# Mutations in a nanobody designed against a spore coat protein U domain-containing protein

Target, from Alphaproteobacteria: MQLSKVAALALIASCPSLLSVSRAAAVSECSISGTLADWGENSTADIDLTSGGSCQLPIKIRGTVSGSDISQKPSHGKLKRLNLSTFEYKAKAKYKGSDTFAIKATGQGPTASGTSVITVHATIK

Starting nanobody: QVQLQESGGGLVQTGGSLRLSCKASGRTFSSYDMAWSRQAPGKQREFVASIDTSGSITYYSGSVKGRFTVSRDNAKETVYLQMNDLKPEDSAVYYCAARSKSDGTYDEADVDYWGRGTQVTVSS

Modelled complex:
């Protein structure tokens, strides 16, 4: 049985069983390491991905996101908003190195509300 | 029902390293987000680190980011905490936690199962 990987998820996200076996193209191999933050606090995240790969970046602050935008564009990839609480970074094909970008979000939660800037440092290999 | 058992605690000097393990027994480790919390005497338990079911999304408290690394091995049903550059303020009982709810930041109210804890003591 030939195994492939997949992102969009009726398919068992996790592991082996379809006509085309891979992680789905919408969920590339991407790791995210962030600092816990609340609304009104700025934070950083580090992401690791491969050249030409994509990374979905959820805004993981408890509560509701009421607004979001790109506050610093990347230099070696593209960043787009998929919805208020989720962005997608796609690294330039064949580029290996670092990139930096930032997302500005406004929201409210049970302990705080306000504006947070999340600065993302990408390592692309 | 899931049981969590931490190990790897001990006494270490400032600047040293320890690696904690949390072995899950029972059912469906791979369906839980996992976290580490710690509690020093006379203080409230505080968040240390968390890792999602896939192992690819991690969060840290600001006091440990850059020094601690959380990881998981779903085949071994184990979550790890690598602690480097340890400081006396890291001394605490460290608890492993499993939760099925994943809505962003860590909230102890969402924890389904707690471990019994392992003591870490950092001497100066």
């Amino acid at each position: 049985m030939q195994l492939s990987k997949v992102a969009a998820l009726a398919l068992i996200a996790s592991c082996p069983s379809l006509l085309s076996v891979s992680r789905a193209a919408a969920v590339s191999e991407c790791s995210i390491s962030g600092t816990l933050a609340d609304w009104g606090e700025n934070s950083t995240a580090d992401i690791d991905l491969t050249s030409g790969g994509s990374c979905q970046l959820p805004i993981k602050i408890r509560g509701t996101v009421s607004g979001s935008d790109i506050s610093q564009k990347p230099s070696h990839g593209k960043l787009k908003r998929l919805n208020l609480s989720t962005f997608e970074y796609k690294a330039k094909a064949k580029y290996k190195g670092s990139d930096t970008f930032a997302i500005k979000a406004t929201g409210q939660g049970p302990t705080a509300s306000g504006t947070s800037v999340i600065t993302v440092h990408a390592t692309i290999k | 029902q899931v049981q969590l058992q931490e190990s790897g605690g001990g006494l270490v000097q400032t600047g040293g390293s320890l690696r904690l393990s949390c072995k899950a027994s029972g059912r469906t480790f791979s369906s839980y987000d996992m976290a580490w919390s710690r509690q020093a005497p006379g203080k409230q338990r505080e968040f240390v680190a968390s890792i999602d079911t896939s192992g690819s999304i991690t969060y840290y408290s600001g006091s440990v980011k850059g020094r601690f690394t959380v990881s998981r091995d779903n085949a071994k049903e184990t979550v790890y905490l690598q602690m480097n550059d340890l400081k006396p303020e890291d001394s605490a009982v460290y608890y492993c936690a499993a939760r099925s709810k994943s809505d962003g930041t860590y909230d102890e109210a969402d924890v389904d199962y707690w471990g019994r804890g392992t003591q870490v003591t950092v001497s100066s």

Residues are numbered sequentially along each chain, not by an antibody scheme. All structures and all gains, losses and neutral effects below were computed, not measured.

The site centred on the target strand around I32 and G34, which paired backbone to backbone with binder S56, T58 and Y60, in and just after CDR2. Framework residue F47 rested on target L36, framework K65 formed a salt bridge with target D46, and CDR3 reached target I61 and R62. Each candidate was built from and compared with the current lead, initially this design.

## S102→F and D107→E

In CDR3, S102 grazed target K60, and D107 formed a salt bridge with target R62. The variant's predicted grip was about as tight as before, so the lead stood. E107 kept the charge and the bridge, while F102 found no steady partner.

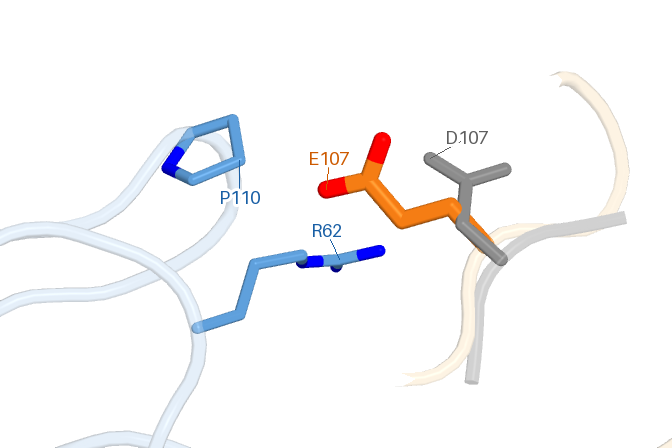
D107→E near target R62 and P110, with the old side chain gray, the new one orange and target residues blue. Only one of the repeated predictions is pictured each time, with dashes for its possible hydrogen bonds; a bond that most other predictions lack is treated as absent in the text.

## T58→Y and G104→D

Binder T58 paired with target I32 and G34 and hydrogen-bonded to S33; G104, in CDR3, brushed target K60. The modelled interaction was greatly weakened, and no reliable pose emerged. Tyrosine may have crowded the paired strands, or the loop may have needed glycine's flexibility.

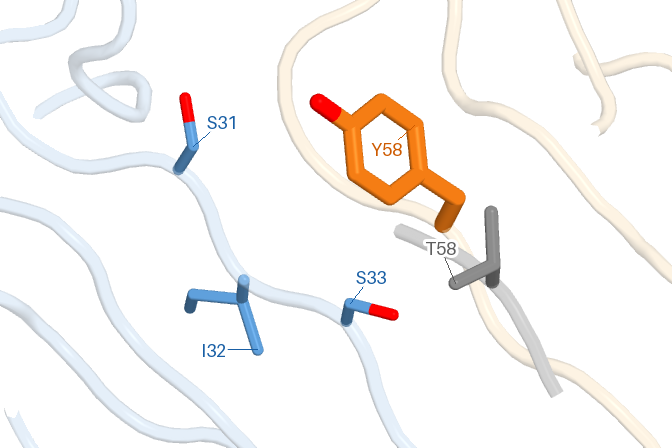
T58→Y beside target S31, I32 and S33.

## D52→W and S56→T

In CDR2, D52 had no steady contact, while S56 paired with target I32. Predicted binding deteriorated sharply, leaving no dependable pose. Tryptophan's bulk or threonine's branching could have disturbed CDR2, but their effects were not separated.

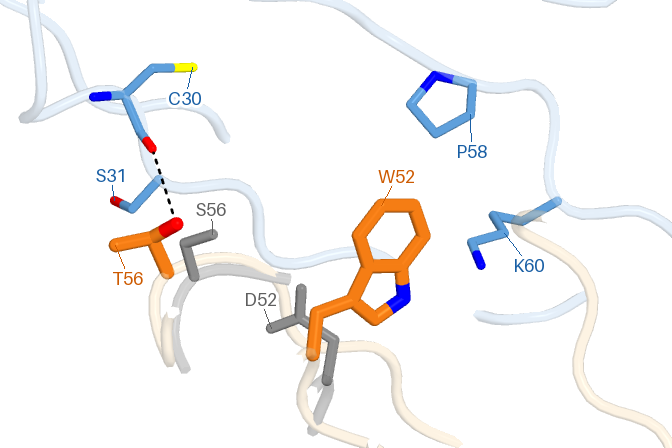
D52→W and S56→T with target C30, S31, P58 and K60.

## D103→N and G104→W

Binder D103 made no lasting contact, and G104 only skimmed target K60. These mutations were predicted to make the nanobody bind far worse, with no credible pose. Both failures involving G104 suggested little tolerance for a side chain there, although each included another mutation.

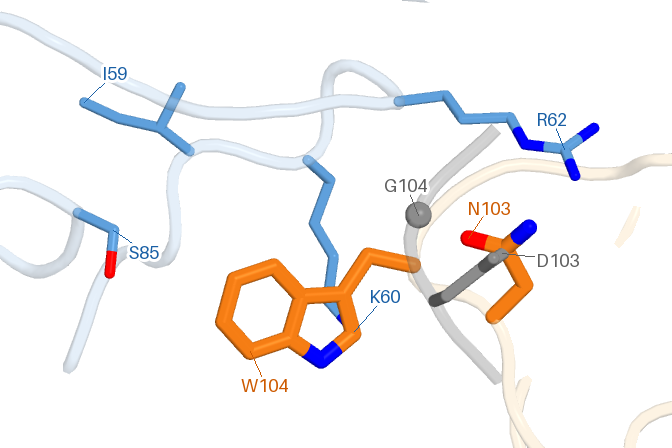
D103→N and G104→W, overlaid on the lead's pose, near target I59, K60, R62 and S85.

## Y59→G

Y59, in CDR2, lay against target G34 and K60. With glycine, the complex was expected to form much less readily, and the binder could not be placed with confidence. Losing the ring probably removed important packing and loosened the strand.

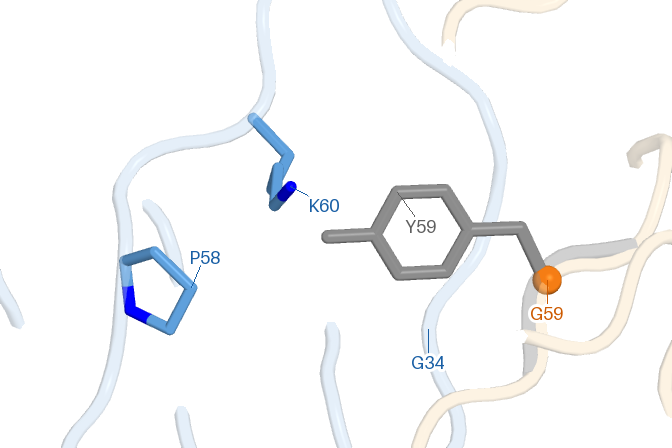
Y59→G, overlaid on the lead's pose, with target G34, P58 and K60.

## S54→T and R99→G

Neither S54 in CDR2 nor R99 in CDR3 touched the target consistently. The computed grip was essentially unchanged, and the mutations were not retained. Their replacements also stayed clear of the interface, which probably explained the tolerance.

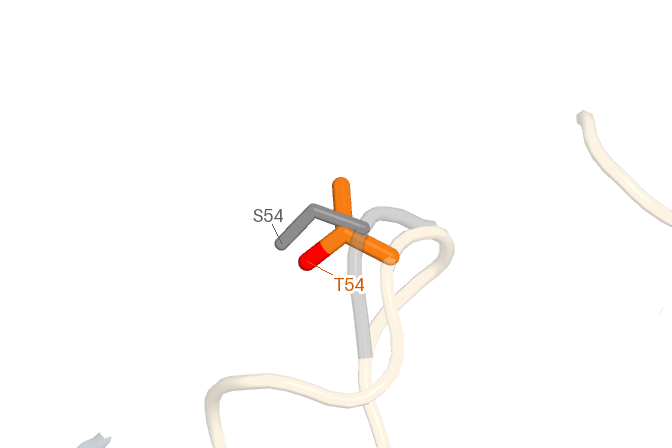
S54→T, with no target residue close enough to draw.

## T105→E

T105, in CDR3, packed against target I61 and R62. In this variant, the predicted interaction was severely weakened and the pose became uncertain. Nearby target K60 and R62 might have seemed to invite an acid, but a carboxylate held against the loop may have shed water without finding a compensating partner.

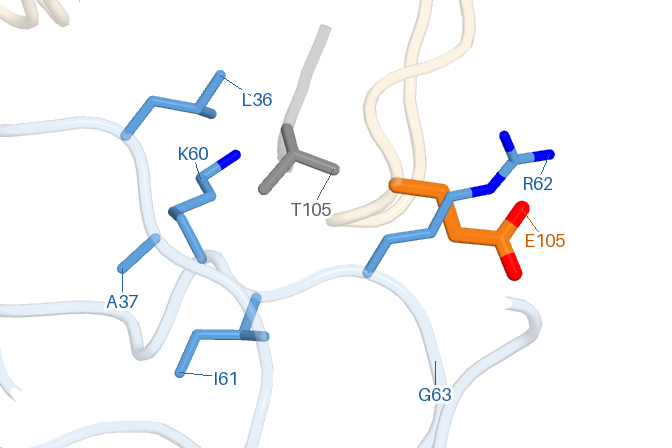
T105→E, overlaid on the lead's pose, near target L36 and K60 to G63.

## T58→I and T105→E

Binder T58 paired with target I32 and G34, and T105 met target I61 and R62. Computed binding deteriorated markedly, again without a trustworthy pose. Because E105 had done this alone, little could be learned about isoleucine.

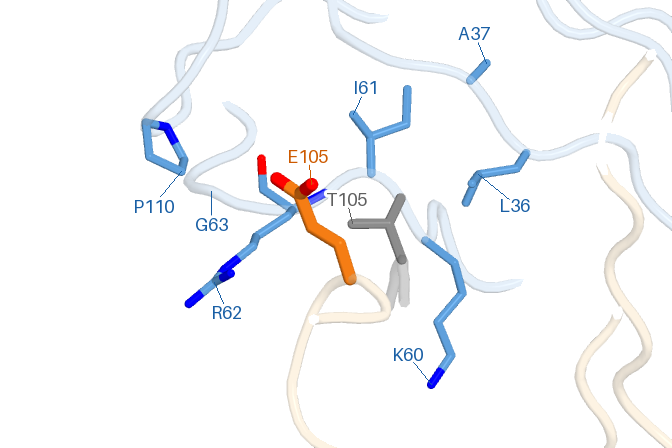
T105→E in the double mutant, overlaid on the lead's pose, near target L36 and K60 to G63.

## S56→R

Binder S56 held target I32 through its backbone. Arginine was predicted to make the nanobody bind better, and this candidate became the current lead. R56 kept the backbone bond and added packing on target S31, so its long side chain probably extended the interface along the strand.

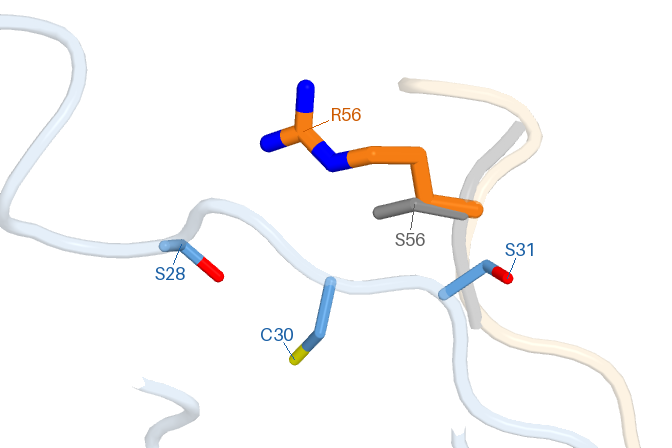
S56→R near target S28, C30 and S31.

## R56→T and D110→Q

Binder R56 contacted target S31 and I32, whereas D110, in CDR3, had no steady partner. The complex was expected to form less readily, so R56 stayed. The pose shifted, T56 kept only the backbone bond, and Q110 gained nothing. Lost packing on S31 was a plausible cause.

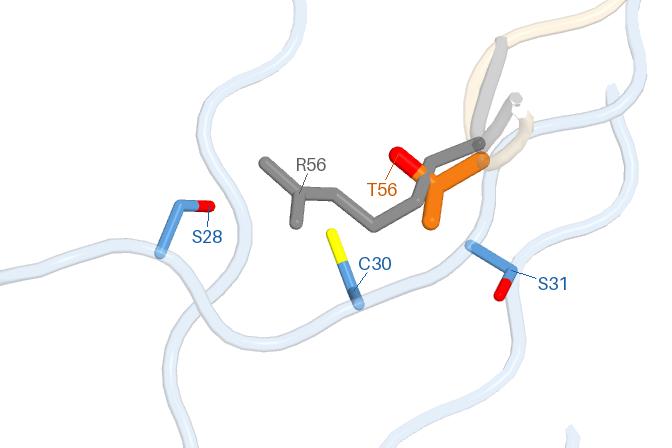
R56→T near target S28, C30 and S31.

## T58→V and Y59→W

Binder T58 hydrogen-bonded to target I32 and G34, and Y59 covered target G34 and K60. The predicted grip was tighter, and both mutations entered the lead. In a shifted pose, V58 preserved the backbone pairing and packed on target S33, while W59 additionally reached target I32, T35 and P58; binder K65 lost T35. Valine suits strands and tryptophan offers a broader ring, so either could have helped.

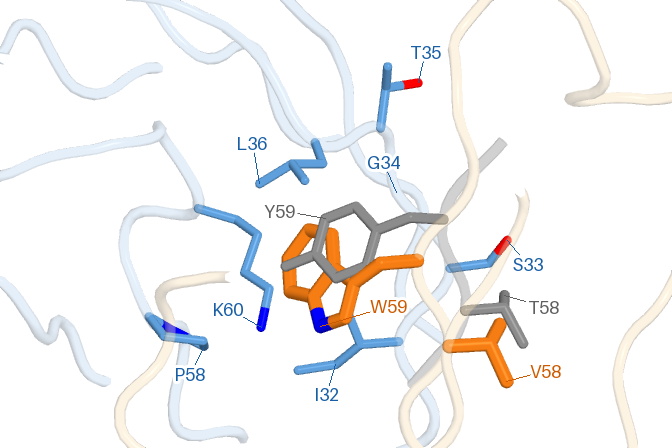
T58→V and Y59→W with target I32 to L36, P58 and K60.

## R56→S and V58→T

Binder R56 now rested on target E29 and V58 on S33, both also pairing with the target backbone. With these reversions, the modelled interaction was greatly weakened. T58 regained its hydroxyl bonds, but S56 lost E29, binder W59 lost target P58, and binder Y106 lost target L36. Polar bonds apparently could not replace the packing.

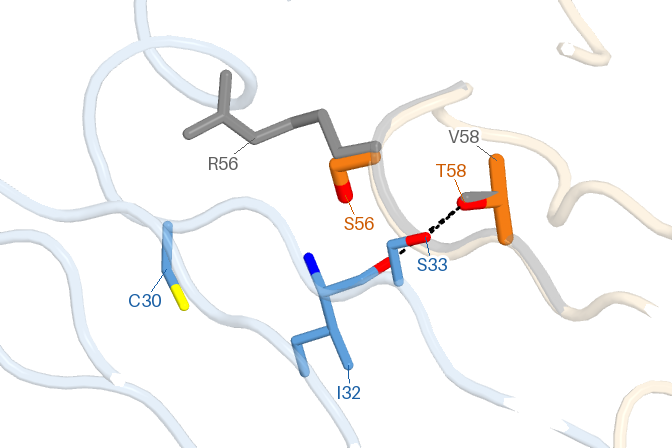
R56→S and V58→T near target C30, I32 and S33, with the earlier binder overlaid on the new pose.

## T105→Q and Y106→M

In CDR3, T105 by now barely reached target K60, I61 and G63, while Y106 leaned on target L36. Predicted binding improved, giving a new lead. Q105 packed on target G63 and M106 kept L36, although binder R56 left target E29. Glutamine's reach or methionine's pliable, nonpolar chain may have improved the fit.

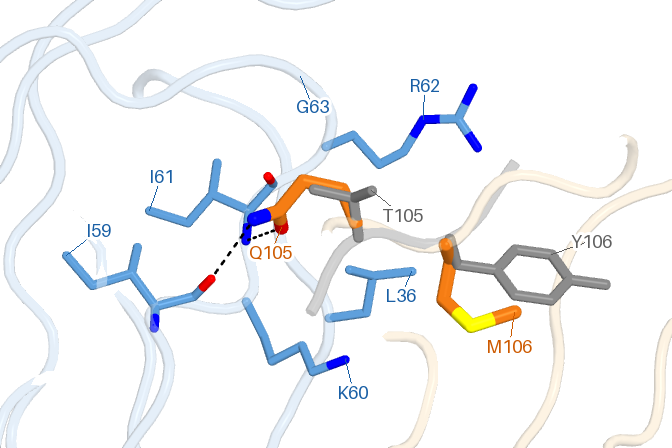
T105→Q and Y106→M with target L36 and I59 to G63.

## I57→F and Q105→D

I57, in CDR2, sat against target I32, and Q105 against G63. The pair was predicted to make the nanobody bind far worse. F57 added target C30, but D105 only grazed target L36 and R62, W59 lost target T35, and M106 lost L36. The ring, the acid or both may have unsettled the packing.

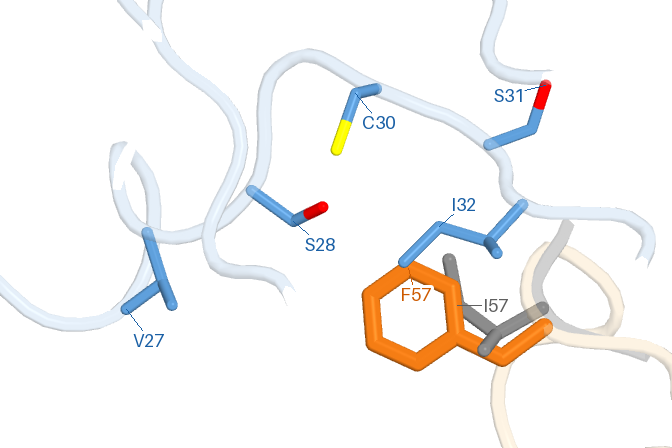
I57→F near target V27, S28, C30, S31 and I32.

## Q105→S

Binder Q105 packed on target G63. With serine, the complex was expected to form about as readily, and the lead kept glutamine. S105 merely brushed target K60, suggesting that the G63 contact was dispensable and that M106 may have mattered more in the earlier gain.

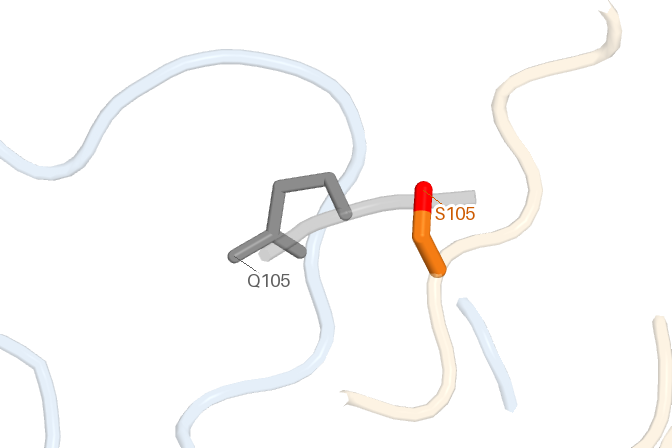
Q105→S, with the earlier binder overlaid on the new pose and no target residue close enough to draw.

## I57→Y and Q105→T

Binder I57 touched target I32, and Q105 touched G63. The variant's computed grip was much looser. Y57 added target C30, T105 scarcely met K60, and the pose shifted. Since the similar serine had been tolerated at 105, the aromatic ring at 57 was the likelier cause.

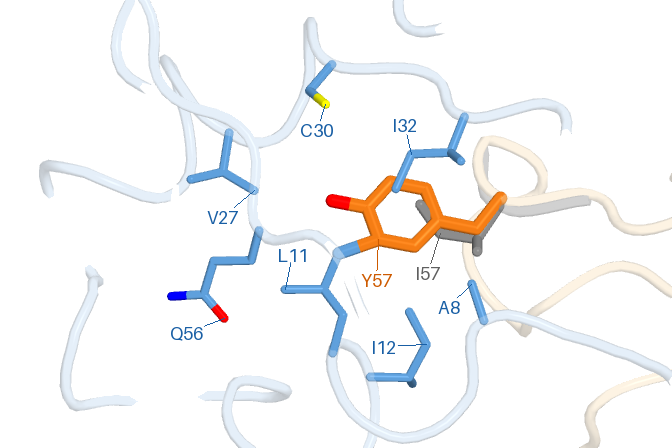
I57→Y near target V27, C30, I32 and Q56, with the earlier binder overlaid on the new pose.

## W59→Y and M106→F

Binder W59 spanned target I32, G34, T35, P58 and K60, and M106 lay on L36. The predicted interaction was greatly weakened. Y59 retained only G34 and K60, F106 had no steady contact, and R56 lost target S31. Binder Q105 traded G63 for L36 and K60, and D107 met R62, but these gains apparently did not offset the lost packing.

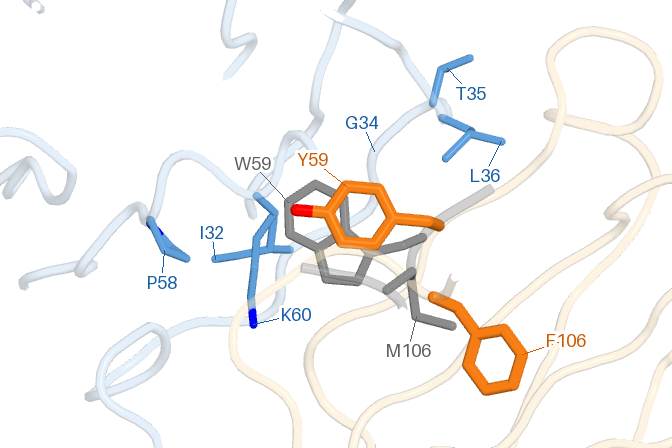
W59→Y and M106→F with target I32, G34, T35, L36, P58 and K60.

## The final design

The best design carried S56→R, T58→V, Y59→W, T105→Q and Y106→M. It was predicted to bind far better than the starting nanobody, with a confidently modelled interface.

Final sequence: QVQLQESGGGLVQTGGSLRLSCKASGRTFSSYDMAWSRQAPGKQREFVASIDTSGRIVWYSGSVKGRFTVSRDNAKETVYLQMNDLKPEDSAVYYCAARSKSDGQMDEADVDYWGRGTQVTVSS

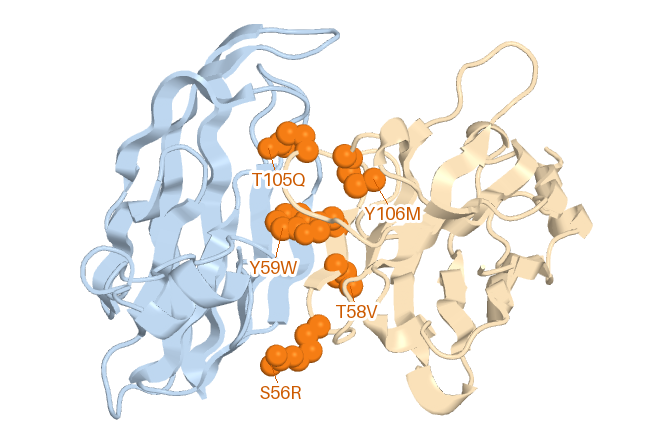
The final complex, with the target pale blue, the binder pale orange and the mutated side chains as orange spheres.

## What the target wants

The predictions favored backbone pairing of binder positions 56, 58 and 60 with target I32, G34 and L36, reinforced by side-chain packing. They favored a long arginine at 56, reaching target S28 and S31, and an aliphatic isoleucine at 57 against I32. Compact valine at 58 and broad tryptophan at 59 succeeded as a pair. Binder F47 and M106 covered target L36, K65 bridged to target D46, and the backbone of G104 bonded to target K60. Position 105 accepted neutral, polar glutamine or serine.

The clearest things to avoid were glycine at 59 and glutamate at 105. On the weaker evidence of paired mutations, the predictions also disfavored short side chains at 56, aromatic rings at 57 or 58, replacement of G104, aspartate at 105 and phenylalanine at 106.